The binder, an antibody Fv, covered a surface of a bacterial DUF3461 family protein made up of an N-terminal helical stretch, a β-strand and neighbouring loops, where hydrophobic and charged side chains lay close together. All structures and binding effects described here were predicted by computation, not measured.

Target: MYETLNELGVSDLDQIERYTLRQEGDEDILKIYFKRKKGELFPHSMKFRHGRSKKMVQVDSGTHKYKEVSEISPTMLKLTQELDQLVHHEENVADFKKRILSDIDHLEKVMKRKLDQLRNDIETLE

Starting design: VH: QVQLVQSGAEVKKPGSSVKVSCKSSGGSSEKYLISWVRQAPGQGLDWMGGIIPSFSAEAYAQKFQGRVTISADIFSNTAYMELNSLTSEDTAVYFCARSLLKGGYPGLGVWGQGTTVTVSS VL: QSALTQPPAVSGTPGQRVTISCSGSDSYFGRLLINWYQQFPGTAPKLLIYSNNKRPSVVPDRFSGSKSGTSASLAISGLQSEDEAEYYCAATNLAPLGEVFGGGTQLTVL

The predicted pose of the binder on its target:
Amino acid sequence: MYETLNELGVSDLDQIERYTLRQEGDEDILKIYFKRKKGELFPHSMKFRHGRSKKMVQVDSGTHKYKEVSEISPTMLKLTQELDQLVHHEENVADFKKRILSDIDHLEKVMKRKLDQLRNDIETLE
Amino acid sequence: QVQLVQSGAEVKKPGSSVKVSCKSSGGSSEKYLISWVRQAPGQGLDWMGGIIPSFSAEAYAQKFQGRVTISADIFSNTAYMELNSLTSEDTAVYFCARSLLKGGYPGLGVWGQGTTVTVSS
Amino acid sequence: QSALTQPPAVSGTPGQRVTISCSGSDSYFGRLLINWYQQFPGTAPKLLIYSNNKRPSVVPDRFSGSKSGTSASLAISGLQSEDEAEYYCAATNLAPLGEVFGGGTQLTVL
Repeated sequence: MYETLNELGVSDLDQIERYTLRQEGDEDILKIYFKRKKGELFPHSMKFRHGRSKKMVQVDSGTHKYKEVSEISPTMLKLTQELDQLVHHEENVADFKKRILSDIDHLEKVMKRKLDQLRNDIETLE
Repeated sequence: QVQLVQSGAEVKKPGSSVKVSCKSSGGSSEKYLISWVRQAPGQGLDWMGGIIPSFSAEAYAQKFQGRVTISADIFSNTAYMELNSLTSEDTAVYFCARSLLKGGYPGLGVWGQGTTVTVSS
Repeated sequence: QSALTQPPAVSGTPGQRVTISCSGSDSYFGRLLINWYQQFPGTAPKLLIYSNNKRPSVVPDRFSGSKSGTSASLAISGLQSEDEAEYYCAATNLAPLGEVFGGGTQLTVL
């Protein structure tokens, strides 16, 4: 069931060749490429631009302080999930490594802040 | 009943750019395909590209790729078409038009009045 | 070339049935949806037929569309003097979205 693609007017699904996904600032850019035909006058691709979702993550122990972080929107996530069932997306090794390293760095920061929060909570009990 | 109202006529010099607006009234157009179609004097219709505002989903005819930027502001219910590096061959009436059904399905059922752009030195 | 081909002109007399053809050279034509537009001088186009043979409710039933193979047709029965206009076929692709217009056909009512 390809509901999100159908809502965007992409109904002839066997014409999808590949897609790419990249981040530009606070937006994600999804580009869908279609199979080419000789003398074709239709677009070779469609571009979808969508802001990232904002999520509040607790970063300070004992004070209930939160930091806003951004992640891929639910809509864009559904689009990529539907496309993955149809085609294999393009991602070179360097981009994949960069994305994984960025995710690792983010998790380390969140974990560190959570641990500092717990240590601070213990100190305020004394 | 949705209506599309376009910005007024413009006279431009070669090498400049033009930005035409297309405001929907009488209903929201955010989930519909807003297309831009031009017609040079005495010539046929030429689809330039379109956008579905709610997704910022855009596509461009190959002929205009790189020169045209189509955008939309959901809050003002307005779509925009910007054409750069104008030449005298860009002198035409520029129409916005909305798809008959949501999601870009089929046929352009509602048309704006057209905006005349004249490019002369 | 994959452009849509229309005759540049057709004519008829009041009461006649006329047809305007629209043909593609691309084998992909069978996957496309064909729309038809009417345009009077100095005005915006008006949608007459969409998805090959469907008619908006405001369009009289004497306008009809059909598609077979690499060709589509607009038929106008009971021709009236106010039908004198330019008629465009257009092909819509459902992946990606876009529309390609034919060159147009001038209908003259004699």

Binder residues are marked heavy or light, and unmarked residues belong to the target. Numbering runs sequentially along each chain. Each mutant was made from, and compared with, the best design so far, called the incumbent.

## Mutant 1

Light Leu32Met did essentially nothing to predicted binding and was not kept. Both side chains lay against Phe42 from CDR-L1, suggesting that this aromatic ring tolerated different hydrophobic partners.

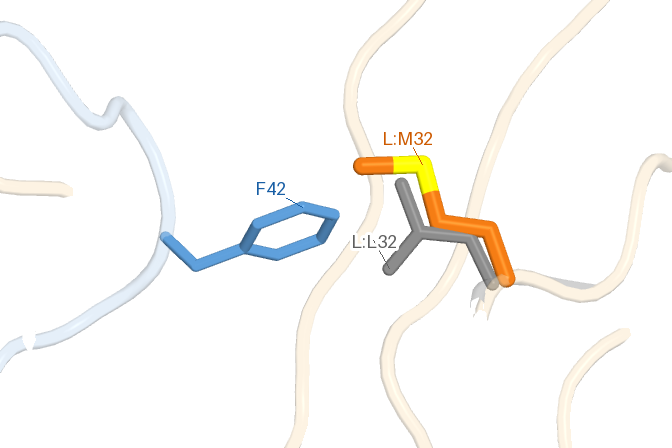
Light Leu32Met beside Phe42, with the old side chain gray, the new one orange and target residues blue. Here and below, any dashes link polar atoms that lie close in one sampled model; only those that persist from model to model count as bonds in the text.

## Mutant 2

Light Arg31His was classed as strongly affinity-reducing in the prediction. The CDR-L1 arginine had formed salt bridges with Asp12 and Asp14, whereas the mutant could not be placed reliably. Histidine, shorter and mostly uncharged, probably could not satisfy this acidic patch.

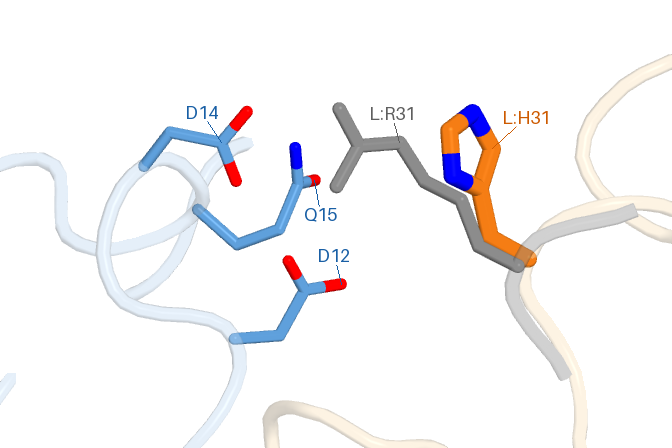
Light Arg31His laid onto the earlier pose, with Asp12, Asp14 and Gln15.

## Mutant 3

With light Asn93Val, the complex was expected to be less stable. The CDR-L3 asparagine had rested against Phe42, and the mutant's binding geometry was uncertain. A β-branched side chain may have fitted the loop poorly, despite the hydrophobic neighbour.

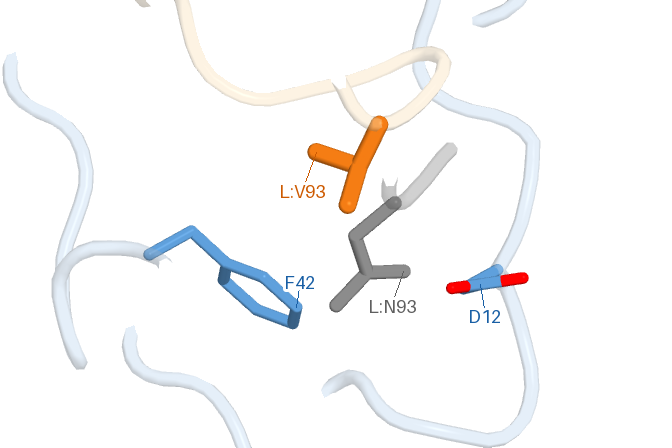
Light Asn93Val near Asp12 and Phe42.

## Mutant 4

Heavy Glu58Ala sharply reduced predicted binding. The CDR-H2 glutamate had lain along Lys47 and hydrogen-bonded to it backbone to backbone; no dependable pose emerged for the mutant. Alanine retains those backbone groups, so lost side-chain contact or charge complementarity was the likelier cause.

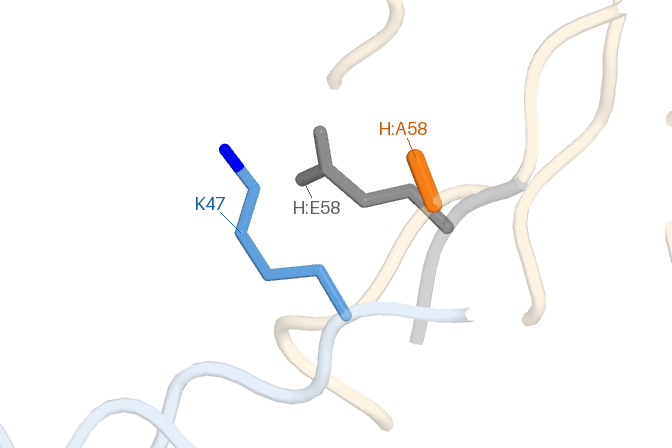
Heavy Glu58Ala laid onto the earlier pose, with Lys47.

## Mutant 5

Heavy Ser56Asn with light Leu32Phe was predicted to enhance affinity, and the pair entered the incumbent. In CDR-H2, the asparagine preserved serine's backbone pairing and contact with Arg49 and added a hydrogen bond to that residue's backbone. The phenylalanine, like leucine, met Phe42. Heavy Phe55 also gained contact with Glu7 and Phe48, while heavy Gln62 lost its hydrogen bond to His44. Neither edit could be credited alone.

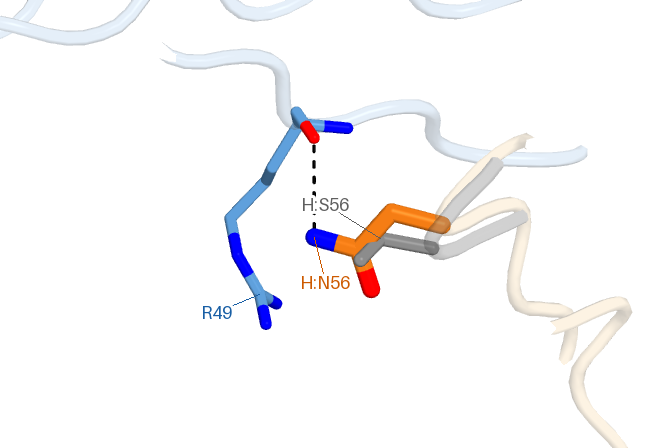
Heavy Ser56Asn beside Arg49.

## Mutant 6

Given heavy Phe55Pro and light Tyr28Gly, the modelled complex was less stable. The CDR-H2 phenylalanine had touched Glu7, Leu8, Phe48 and Thr75, but proline reached only Leu8. Glycine in CDR-L1 gave up most of tyrosine's contact with Lys37, and heavy Asn56 lost its added bond to Arg49. Removing either ring could have been responsible.

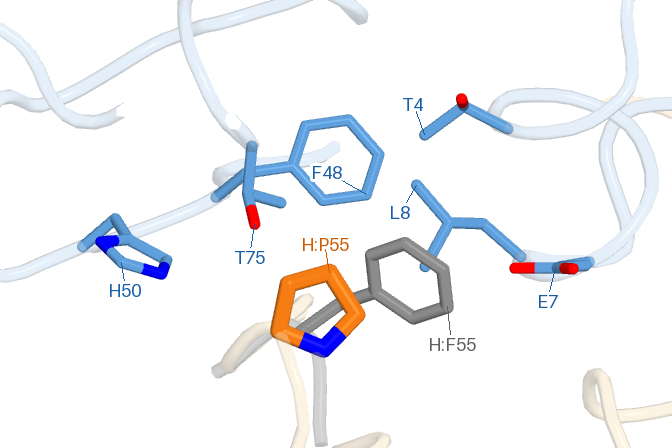
Heavy Phe55Pro among Glu7, Leu8, Phe48 and Thr75.

## Mutant 7

Heavy Asn56Trp with light Ala91Ile greatly weakened predicted binding. The asparagine had hydrogen-bonded to Arg49, while the CDR-L3 alanine only grazed Phe42. The mutant had no trustworthy placement. Either larger side chain may have caused crowding, but their effects were not separated.

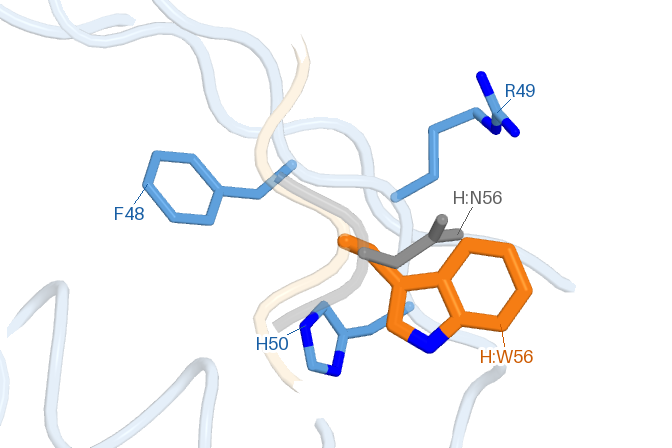
Heavy Asn56Trp laid onto the earlier pose, with Phe48, Arg49 and His50.

## Mutant 8

Light Leu94Gln was computed to be affinity-enhancing and was carried forward. The CDR-L3 leucine had bonded to Ser11 through the backbone and touched Asp12. Glutamine kept these contacts, extended the backbone pairing to Asp12 and added a hydrogen bond to Ser11. An amide plausibly suited this polar loop better than a hydrocarbon. Elsewhere, heavy Gln62 gained hydrogen bonds to His44 and the backbones of Glu40 and Phe42.

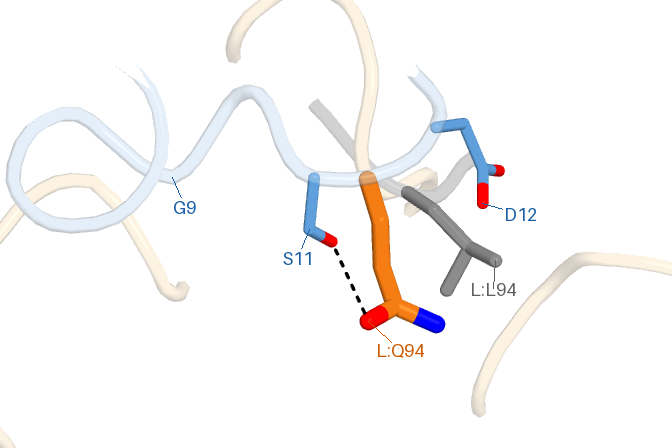
Light Leu94Gln with Gly9, Ser11 and Asp12.

## Mutant 9

On acquiring light Glu99Leu, the binder was expected to form a less stable complex. Both CDR-L3 side chains merely brushed Phe42, so direct contacts did not explain the decline. Light Tyr28 gained contact with Lys37, but heavy Gln62 no longer lay against His44, and heavy Tyr105 lost a hydrogen bond to the Asn6 backbone.

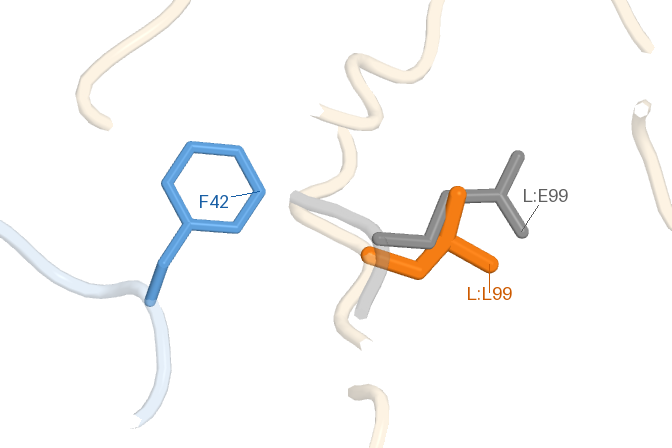
Light Glu99Leu near Phe42.

## Mutant 10

Light Pro96Val improved predicted binding and joined the incumbent. Valine contacted Phe34 and Pro43, as proline had. Light Asp26 gained a salt bridge with Lys37, while the heavy Ile52–Leu8, heavy Tyr105–Asn6 and light Gln94–Asp12 interactions were lost or reduced. Releasing proline's backbone constraint may have let CDR-L3 settle better, although the contacts left the cause unclear.

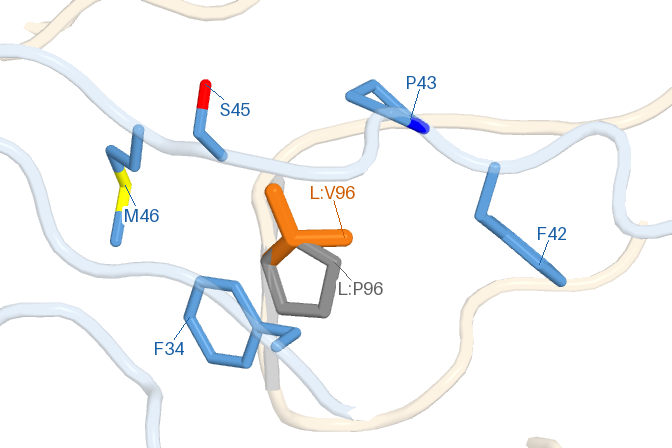
Light Pro96Val with Phe34, Pro43 and Met46.

## Mutant 11

Heavy Leu101Thr with heavy Pro106Asn was affinity-neutral in the model and was set aside. Neither CDR-H3 position consistently touched the target before or after. New contacts from heavy Tyr105 to Val10 and light Ala95 to Gln15 accompanied loss of the light Asp26 salt bridge.

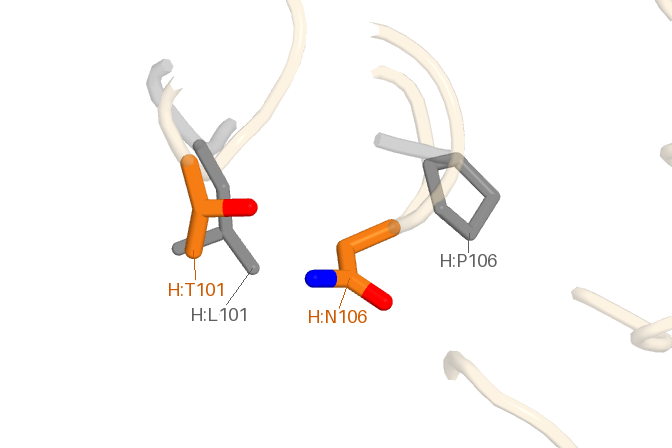
Heavy Leu101Thr and heavy Pro106Asn, with no target residue close enough to draw.

## Mutant 12

With heavy Gly103Met and light Asn93Tyr, the predicted complex was much less stable. The CDR-H3 glycine had only skimmed Glu7 and Leu8, whereas methionine lay against Glu7. Tyrosine retained the Phe42 contact and also touched and hydrogen-bonded to Gln15, but heavy Tyr105 lost contact with Gly9. The added bulk may have strained either loop; the earlier valine result was consistent with a preference for asparagine at light 93.

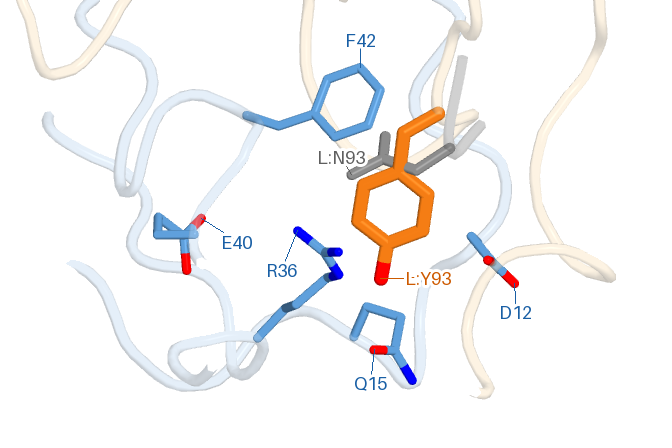
Light Asn93Tyr with Asp12, Gln15 and Phe42.

## Mutant 13

Heavy Phe55Arg cut predicted binding severely. Phenylalanine had contacted Glu7, Leu8 and Thr75, with a backbone hydrogen bond to His50, whereas the mutant's position could not be established. A charged group was probably costly in this partly hydrophobic site, even with Glu7 nearby.

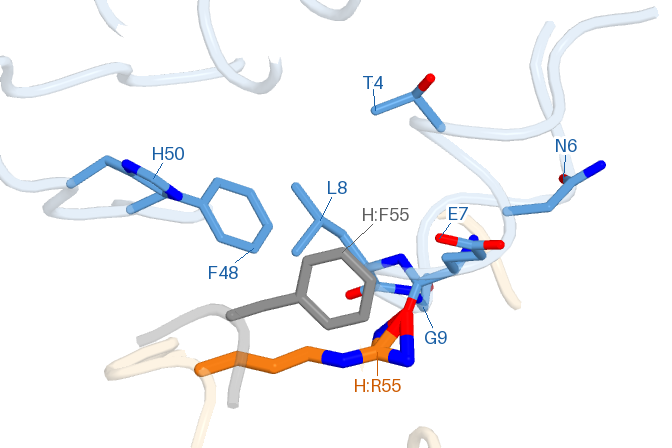
Heavy Phe55Arg among Glu7, Leu8, Phe48 and His50.

## Mutant 14

Heavy Phe55Met was predicted to be affinity-neutral, so phenylalanine stayed. Methionine lost the Glu7 contact but preserved those with Leu8, Thr75 and His50, and light Ala95 gained contact with Gln15. Alongside the proline and arginine mutants, this suggested that the site needed hydrophobic reach more than aromaticity.

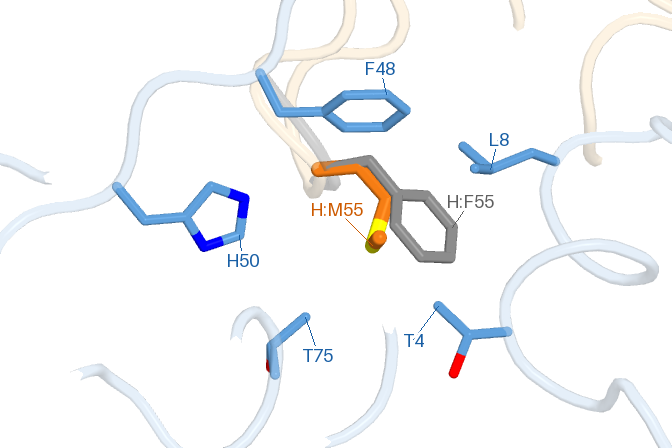
Heavy Phe55Met with Leu8, His50 and Thr75, the old binder laid onto the new pose.

## Mutant 15

With heavy Glu30Asp, the complex was expected to be about as stable as before, and the incumbent stood. Neither acidic side chain engaged the target persistently from CDR-H1. The salt bridge between light Asp26 and Lys37 again disappeared without evident cost.

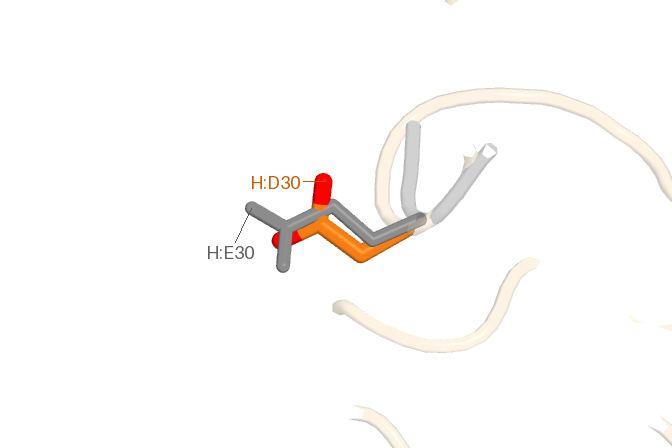
Heavy Glu30Asp, with no target residue close enough to draw.

## Mutant 16

Heavy Gly104Tyr left predicted binding essentially unchanged and was not adopted. The CDR-H3 tyrosine kept glycine's backbone pairing with Leu8, lay across Leu8, Gly9 and Val10, and hydrogen-bonded to the Gly9 backbone. Light Ala95 also gained contact with Gln15. Why the added contacts brought no benefit was unclear.

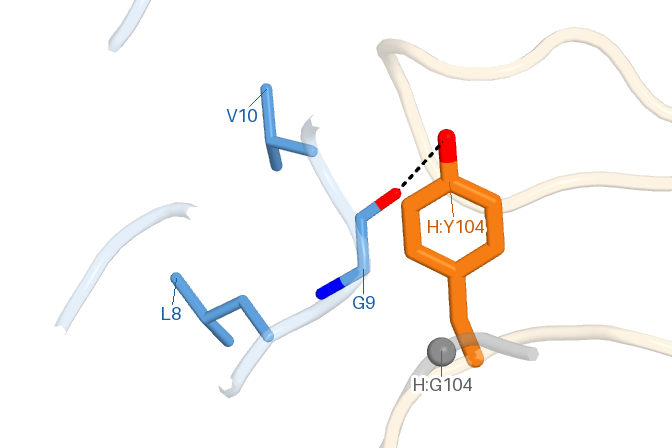
Heavy Gly104Tyr with Leu8, Gly9 and Val10.

## Design and target preferences

The best design, from mutant 10, carried heavy Ser56Asn and light Leu32Phe, Leu94Gln and Pro96Val. It was predicted to bind far better than the start, with moderate confidence in its interface.

Final design: VH: QVQLVQSGAEVKKPGSSVKVSCKSSGGSSEKYLISWVRQAPGQGLDWMGGIIPSFNAEAYAQKFQGRVTISADIFSNTAYMELNSLTSEDTAVYFCARSLLKGGYPGLGVWGQGTTVTVSS VL: QSALTQPPAVSGTPGQRVTISCSGSDSYFGRFLINWYQQFPGTAPKLLIYSNNKRPSVVPDRFSGSKSGTSASLAISGLQSEDEAEYYCAATNQAVLGEVFGGGTQLTVL

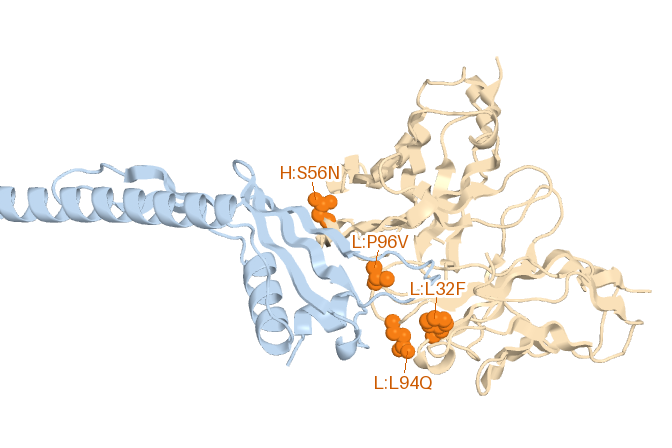
The final complex, with the target pale blue, the binder pale orange and side chains differing from the start as orange spheres.

The predictions favored a binder that combined backbone pairing with matched side chains. Along the Lys47–His50 strand, they favored glutamate at heavy 58, a compact polar residue at heavy 56, and phenylalanine or methionine at heavy 55 to reach Leu8 and Thr75. The polar Ser11–Asp14 stretch was best served by arginine at light 31 and glutamine at light 94. Around Phe34, Phe42 and Pro43, the preferred residues were a hydrophobic one at light 32, valine at light 96 and asparagine at light 93.

The predictions argued against removing the charges at light 31, heavy 58 or light 99, placing arginine at heavy 55, or putting valine at light 93. Paired edits that added bulk or stripped away aromatic rings also fared poorly, and extra contacts alone did not ensure better predicted binding.